Interviewer: How does a small helical binder cover a site that mixes aromatic and aliphatic side chains with acids and exposed backbone? The target is an effector-binding domain-containing protein from Propionibacteriaceae.

Target: MSISEPEILDFPGCPTVVVRGDKVPVDELTQFMDRAFTVLGDAIKEGRFRPDDVAFSRFDEPLGRLVTLEVGFPVETGLDEVLKFGDTVVFTSQLPAGTIATAKYKGGYDGLSEGWEQFREKVSDRGYDLGSPFWEAYDVGPLPGVLEEQLVTGLAVPVTRRQ

Starting minibinder: MSKREEFREIAEENLELLRRFDYDGENIEDLVSLLLSAFANVAEYLAENGDEELREDAKEFYRKAREIVEEKLR

Folding the sequences together gives this model.
Amino acid sequence: MSISEPEILDFPGCPTVVVRGDKVPVDELTQFMDRAFTVLGDAIKEGRFRPDDVAFSRFDEPLGRLVTLEVGFPVETGLDEVLKFGDTVVFTSQLPAGTIATAKYKGGYDGLSEGWEQFREKVSDRGYDLGSPFWEAYDVGPLPGVLEEQLVTGLAVPVTRRQ
Amino acid sequence: MSKREEFREIAEENLELLRRFDYDGENIEDLVSLLLSAFANVAEYLAENGDEELREDAKEFYRKAREIVEEKLR
């Protein structure tokens, strides 16, 4: 596994189409993800939005036994309206504009938390404080023929320069 | 290869990664990222290629993924 050298850049922001989970217990995550991606897929099939890039997860707070997240896709143009599929709401959100740090993690997911730790440490050592929300983009996911060491996860976190 | 066979191959690759993942009670962030990646891959394929047969196969994928996660969280 490896983590690239962080890049610090001015990110212009990106609209997204997502489903939100608020304080989802980890043992209920599969039900949440099943529901979320089923309705996102249905909305894509109905032509309600078009993904502009790979799927991502945005986290407003550190992960723990309860997970608060938005899952979905970047888009060029958001939804005309909020979509409701039963109790599931699909809405336009964003990856916020601002100064961010980015890196690529290459490797299996069993090392991803260590990759985040190394990334955050390198960014902090450059004199930046890290903020929220932070996000992961699943650049190269588990597909036929992709070895675990070939998985690529994009990491992003808002930063502010430390005085 | 048929769309159904292709979907089943994608689903099985994702399930196998999930089965092999060694959850140790402390690496919850990695488990969550794996689940999200696996579901995103399935969702992207279904959005481009989905029909009634693939929806049945997708339900089976979700059921198997849930069983694996429940075992890991015991």

Designer: It has to match both greasy and polar patches. Here the binder's second helix lies across target Met33, Phe37, Tyr109 and Tyr138, while its first meets the target loop around Pro142. Every structure and outcome here is a model's prediction, not an experimental measurement.

Interviewer: What does binder Ala40 to Ser do, in the second helix?

Designer: The modelled interface improves greatly, and this mutant becomes the baseline. Alanine rests against target Phe37, whereas serine only grazes Phe37, Ala55 and Tyr138. No new hydrogen bond appears, so the contacts leave the gain unexplained.

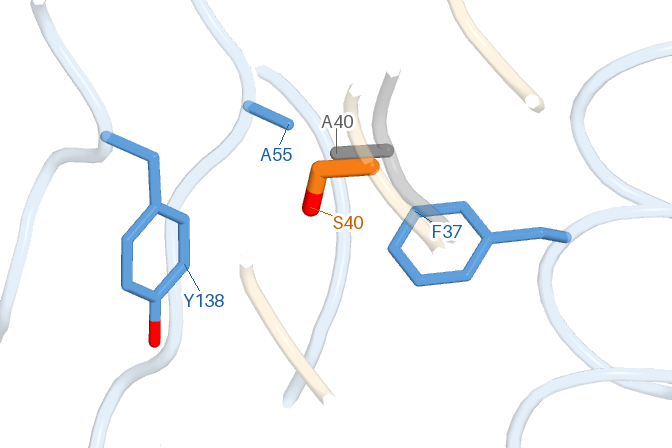
Ala40 to Ser near target Phe37, Ala55 and Tyr138, with the old side chain gray, the new one orange and target residues blue. These views use one predicted model apiece and draw its polar contacts as dashes; a bond that most other predictions lack is treated as absent in the text.

Interviewer: And Arg8 to Leu, in the first helix?

Designer: The modelled interface is essentially unchanged, so arginine stays. Neither side chain keeps contact with the target.

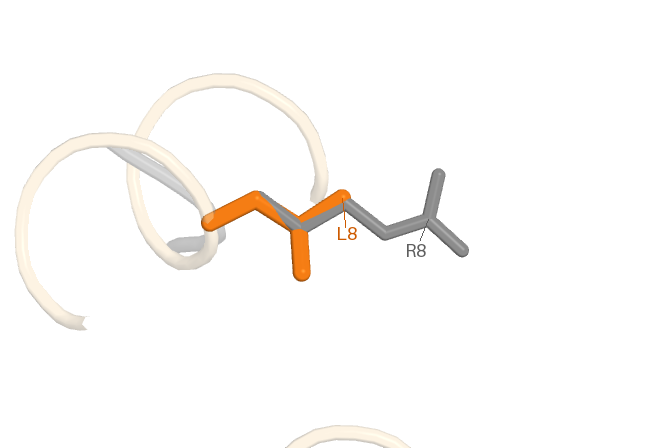
Arg8 to Leu, with no target residue close enough to draw.

Interviewer: What about Ala47 to Pro, late in the second helix?

Designer: The modelled interface deteriorates, and the baseline stands. Proline keeps alanine's contact with target Ile44 and adds Gly41, but it lacks a backbone amide hydrogen and probably disturbs the helix.

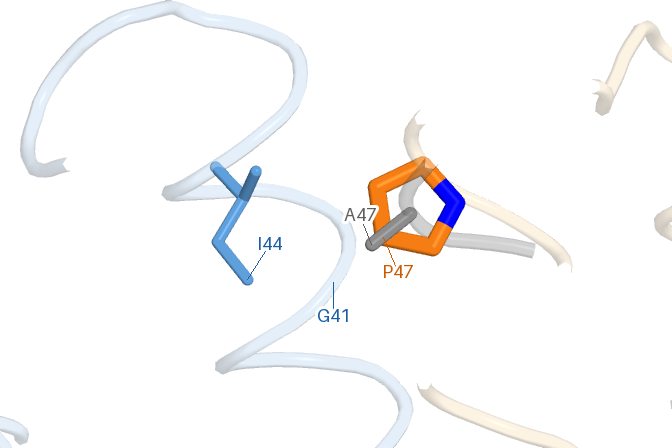
Ala47 to Pro beside target Gly41 and Ile44.

Interviewer: Leu35 to Phe, midway along that helix?

Designer: That makes the modelled interface deteriorate sharply, so leucine remains. It sits against target Thr30 and Met33, while phenylalanine trades Met33 for Leu29. Binder Asn14 also loses its hydrogen bond to the target's Pro142 backbone, suggesting that the ring unsettles the wider fit.

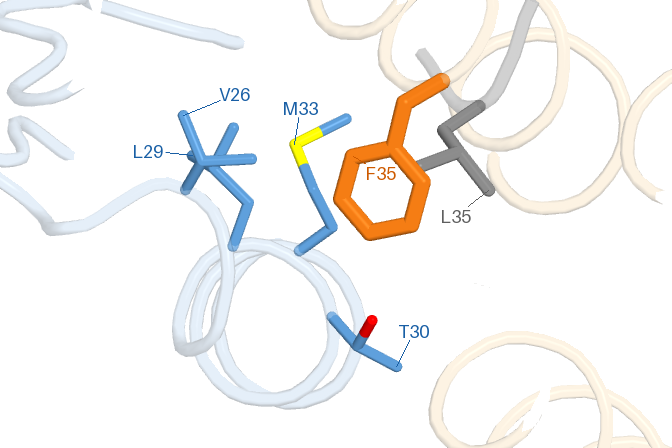
Leu35 to Phe among target Val26, Leu29, Thr30 and Met33.

Interviewer: Take Asn14 to Tyr in the first helix, with Arg66 to Leu in the third.

Designer: The modelled interface deteriorates greatly, and both are dropped. Tyrosine still touches target Pro142 but loses asparagine's hydrogen bond to its backbone. Position 66 swaps target Gln31 for Thr30. The missing bond is a plausible cause, though the pair cannot be separated.

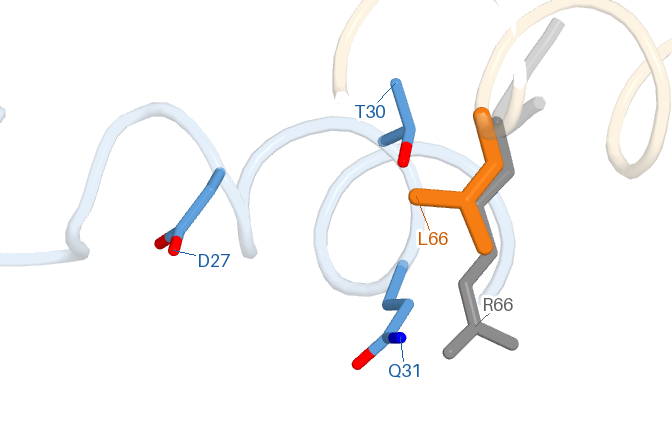
Arg66 to Leu near target Asp27, Thr30 and Gln31.

Interviewer: How about Asp30 to Gln and Ser37 to Leu, both in the second helix?

Designer: Together they make the modelled interface deteriorate severely, so neither is kept. Aspartate hydrogen-bonds to target Ser113, including its backbone, and touches Tyr109 and Asp110; glutamine merely touches Ser113. Leucine stays against target Tyr109 and Tyr138 but cannot replace serine's hydrogen bond to Tyr109. Either polar loss could matter.

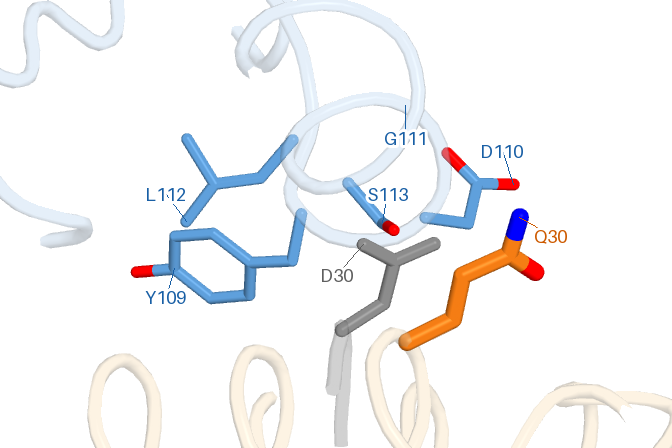
Asp30 to Gln beside target Tyr109, Asp110 and Ser113.

Interviewer: Further along, Ala43 to Leu with Glu44 to Leu?

Designer: The modelled interface deteriorates markedly, and the baseline holds. The positions still touch target Phe37 and Phe73 respectively, but glutamate's hydrogen bond to the target's Ala55 backbone disappears. That loss, or crowding at 43, may be responsible.

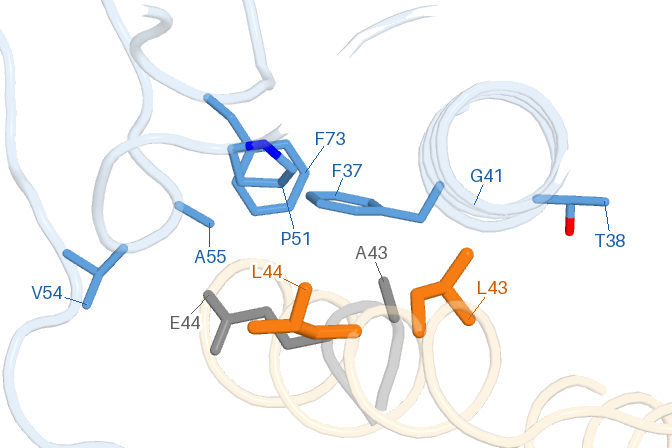
Ala43 to Leu and Glu44 to Leu near target Phe37, Ala55 and Phe73.

Interviewer: What happens with Leu36 to Ala in the second helix and Leu54 to Glu in the third?

Designer: The modelled interface improves greatly, and both join Ser40 in the baseline. Alanine keeps target Met33 and Tyr138 but gives up Phe59 and Leu69, while binder Val32 gains target Phe59 and Leu63. A smaller side chain may let the helix settle better. Position 54 has no steady target contact either way, but its contribution cannot be excluded.

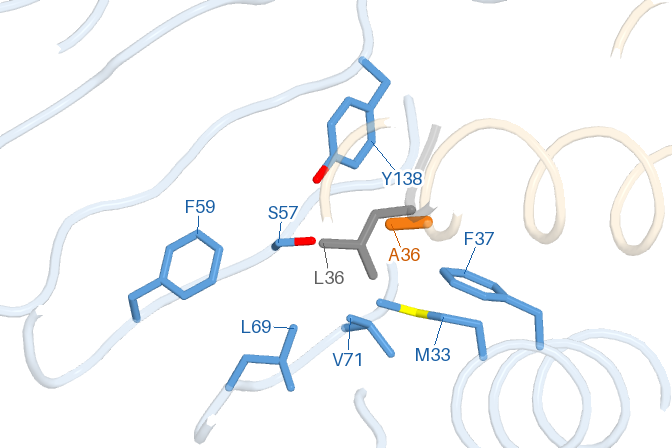
Leu36 to Ala among target Met33, Phe59, Leu69 and Tyr138.

Interviewer: On that baseline, Leu35 to Tyr?

Designer: The modelled interface deteriorates steeply, so leucine stays. Its contacts with target Leu29 and Met33 give way to Thr30 alone, and binder Val32 loses target Phe59 and Leu63. As with phenylalanine, a ring seems to fit poorly here.

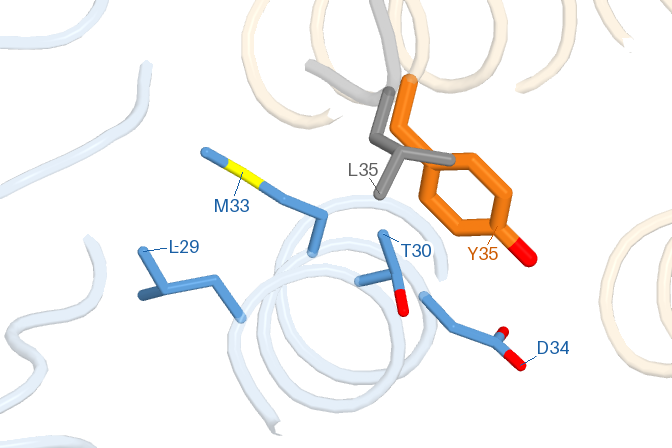
Leu35 to Tyr near target Leu29, Thr30 and Met33.

Interviewer: And Ser37 to Asp?

Designer: The modelled interface holds level, and serine is retained. Aspartate likewise hydrogen-bonds to target Tyr109 and touches Tyr138, which suggests that either small polar side chain serves.

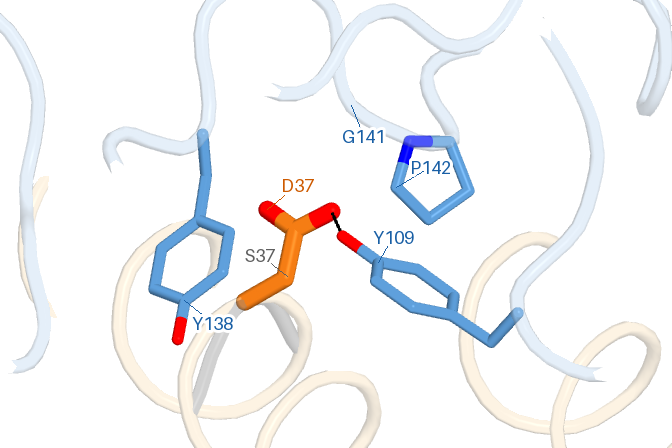
Ser37 to Asp beside target Tyr109 and Tyr138.

Interviewer: What does Ala47 to Ser do?

Designer: It leaves the modelled interface much as it is, and alanine stays. Both touch target Gly41 and Ile44, and the hydroxyl adds no bond to the target.

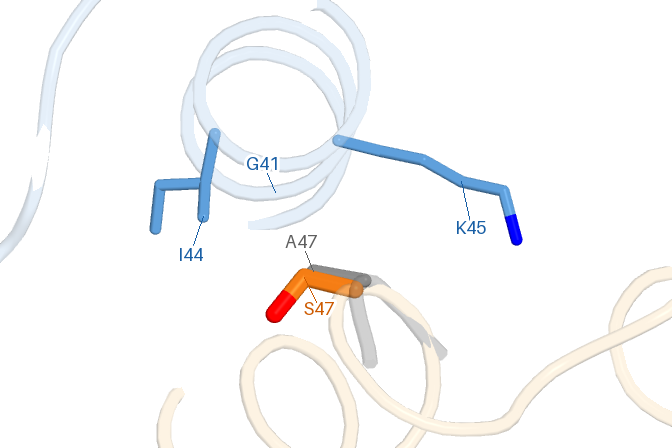
Ala47 to Ser near target Gly41, Ile44 and Lys45.

Interviewer: Tyr23 to Leu, in the loop before the second helix?

Designer: The modelled interface is about the same, so the baseline stands. Tyrosine only brushes target Val26 and leucine makes no lasting contact, so little appears to be lost.

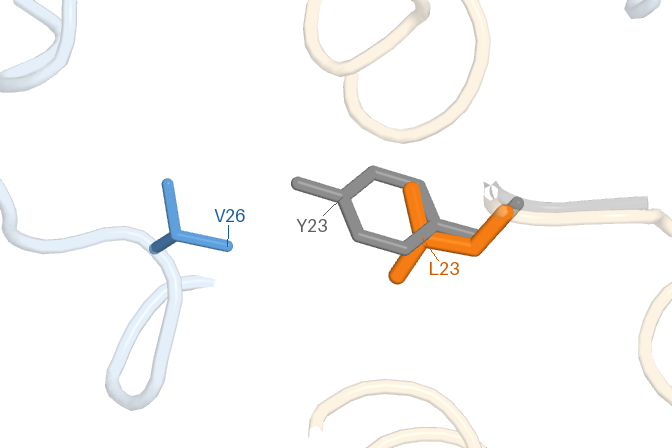
Tyr23 to Leu near target Val26.

Interviewer: Suppose Ala36 to Asn accompanies Ala47 to Ser.

Designer: The modelled interface deteriorates, and neither is adopted. Ser47 keeps alanine's contacts and is neutral alone, which points to Asn36. Asparagine retains target Met33 and Tyr138, adds Phe37, and hydrogen-bonds to Ser57 and the Phe56 backbone. Those bonds may not repay the cost of fitting a larger, polar group into greasy surroundings.

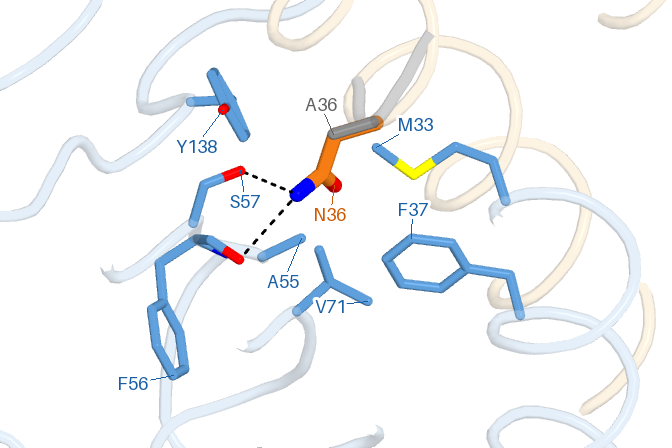
Ala36 to Asn among target Met33, Phe37, Phe56, Ser57 and Tyr138.

Interviewer: Glu9 to Asn in the first helix, with Ala47 to Leu?

Designer: There is no real change in the modelled interface, so both are set aside. Position 9 skims target Pro144 either way. Leucine adds target Lys45 to Gly41 and Ile44 without evident benefit.

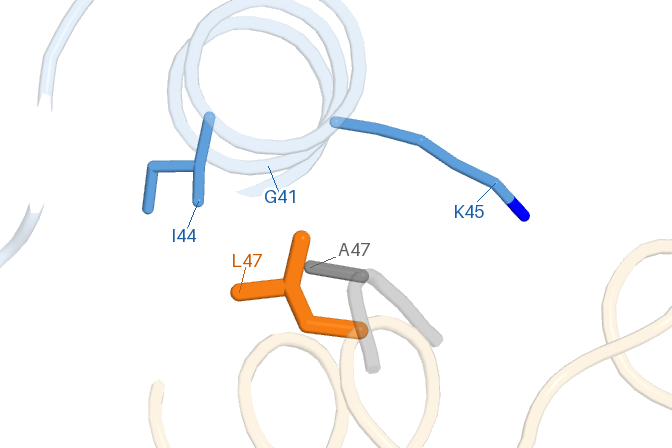
Ala47 to Leu beside target Gly41, Ile44 and Lys45.

Interviewer: What about Leu17 to Lys in the first helix, with Ala36 to Leu?

Designer: The modelled interface deteriorates heavily, and the baseline is kept. Lysine exchanges packing against target Tyr109, Pro142 and Glu148 for a salt bridge to Glu148. Leu36 reaches target Leu29, Phe59 and Leu69 but loses Tyr138. The binder shifts, and its Asn14 leaves target Pro142. Lost packing at 17 or renewed bulk at 36 could be the cause.

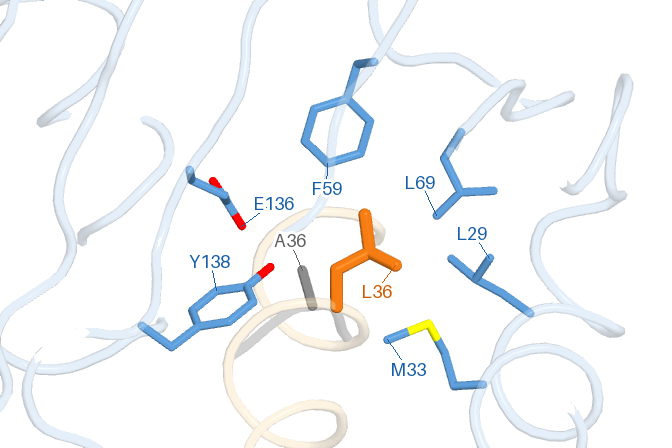
Ala36 to Leu near target Met33, Phe59, Leu69 and Tyr138, with the old binder laid onto the new pose.

Interviewer: Ser40 to Phe, together with Val69 to Asn in the third helix?

Designer: With these the modelled interface deteriorates greatly, so both are discarded. Phenylalanine extends beyond target Phe37 to Val54, Ala55 and Phe73. Asparagine touches target Thr30, which valine only grazes, and hydrogen-bonds to the Val26 backbone. Yet binder Leu35 loses target Met33. The ring may prop the helix away, though neither substitution is isolated.

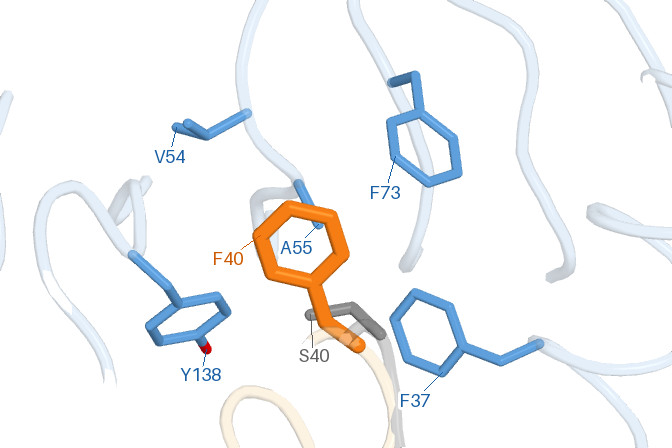
Ser40 to Phe among target Phe37, Val54, Ala55 and Phe73.

Interviewer: And Tyr62 to Asn, in the third helix?

Designer: The modelled interface neither improves nor deteriorates appreciably, and tyrosine stays. Its ring lies against target Thr30, Gln31 and Asp34. Asparagine keeps only Asp34 but hydrogen-bonds to it, perhaps an even trade.

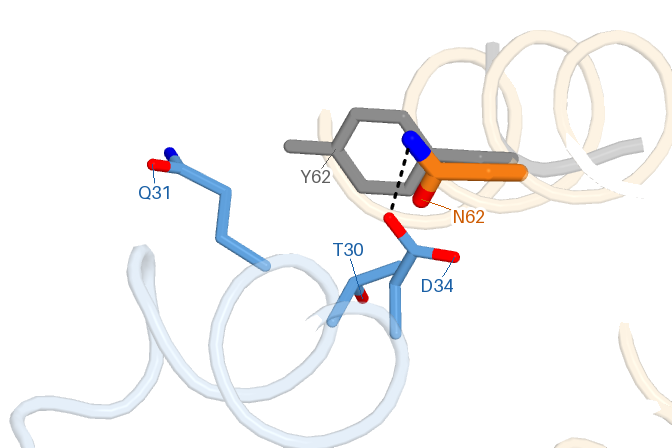
Tyr62 to Asn near target Thr30, Gln31 and Asp34.

Interviewer: Which design comes out best?

Designer: The one carrying Ala40 to Ser, Leu36 to Ala and Leu54 to Glu. Its modelled interface is confidently predicted and greatly improves on the start.

Final minibinder: MSKREEFREIAEENLELLRRFDYDGENIEDLVSLLASAFSNVAEYLAENGDEEEREDAKEFYRKAREIVEEKLR

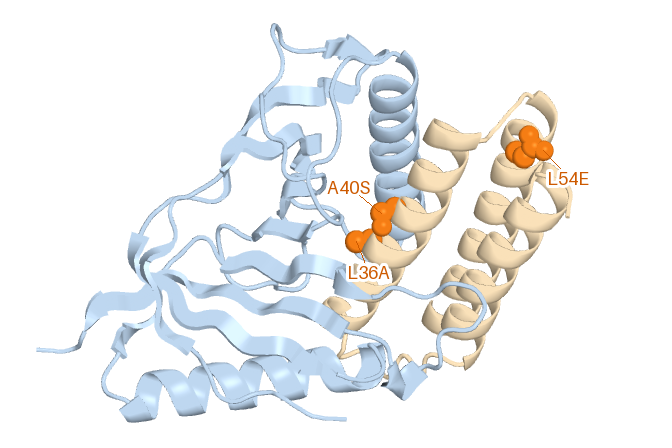
The final complex, with the target pale blue, the binder pale orange and side chains that differ from the start as orange spheres.

Interviewer: So what does this target want from a binder?

Designer: The predictions favor a close-fitting second helix, with small residues at binder positions 36 and 40: alanine facing target Met33 and Tyr138, and serine facing Phe37. Binder Val32 and Leu35 supply aliphatic packing around target Leu29, and Leu17 covers target Tyr109 and Pro142.

They also favor keeping the polar anchors, although the evidence comes mostly from paired substitutions: binder Asn14 to the target's Pro142 backbone, Asp30 to target Ser113, and serine or aspartate at 37 to target Tyr109. Binder positions 8, 23, 47 and 62 look more forgiving. The predictions argue against aromatic rings at 35, proline at 47 and, less certainly, larger side chains at 36 and 40, even when these add contacts.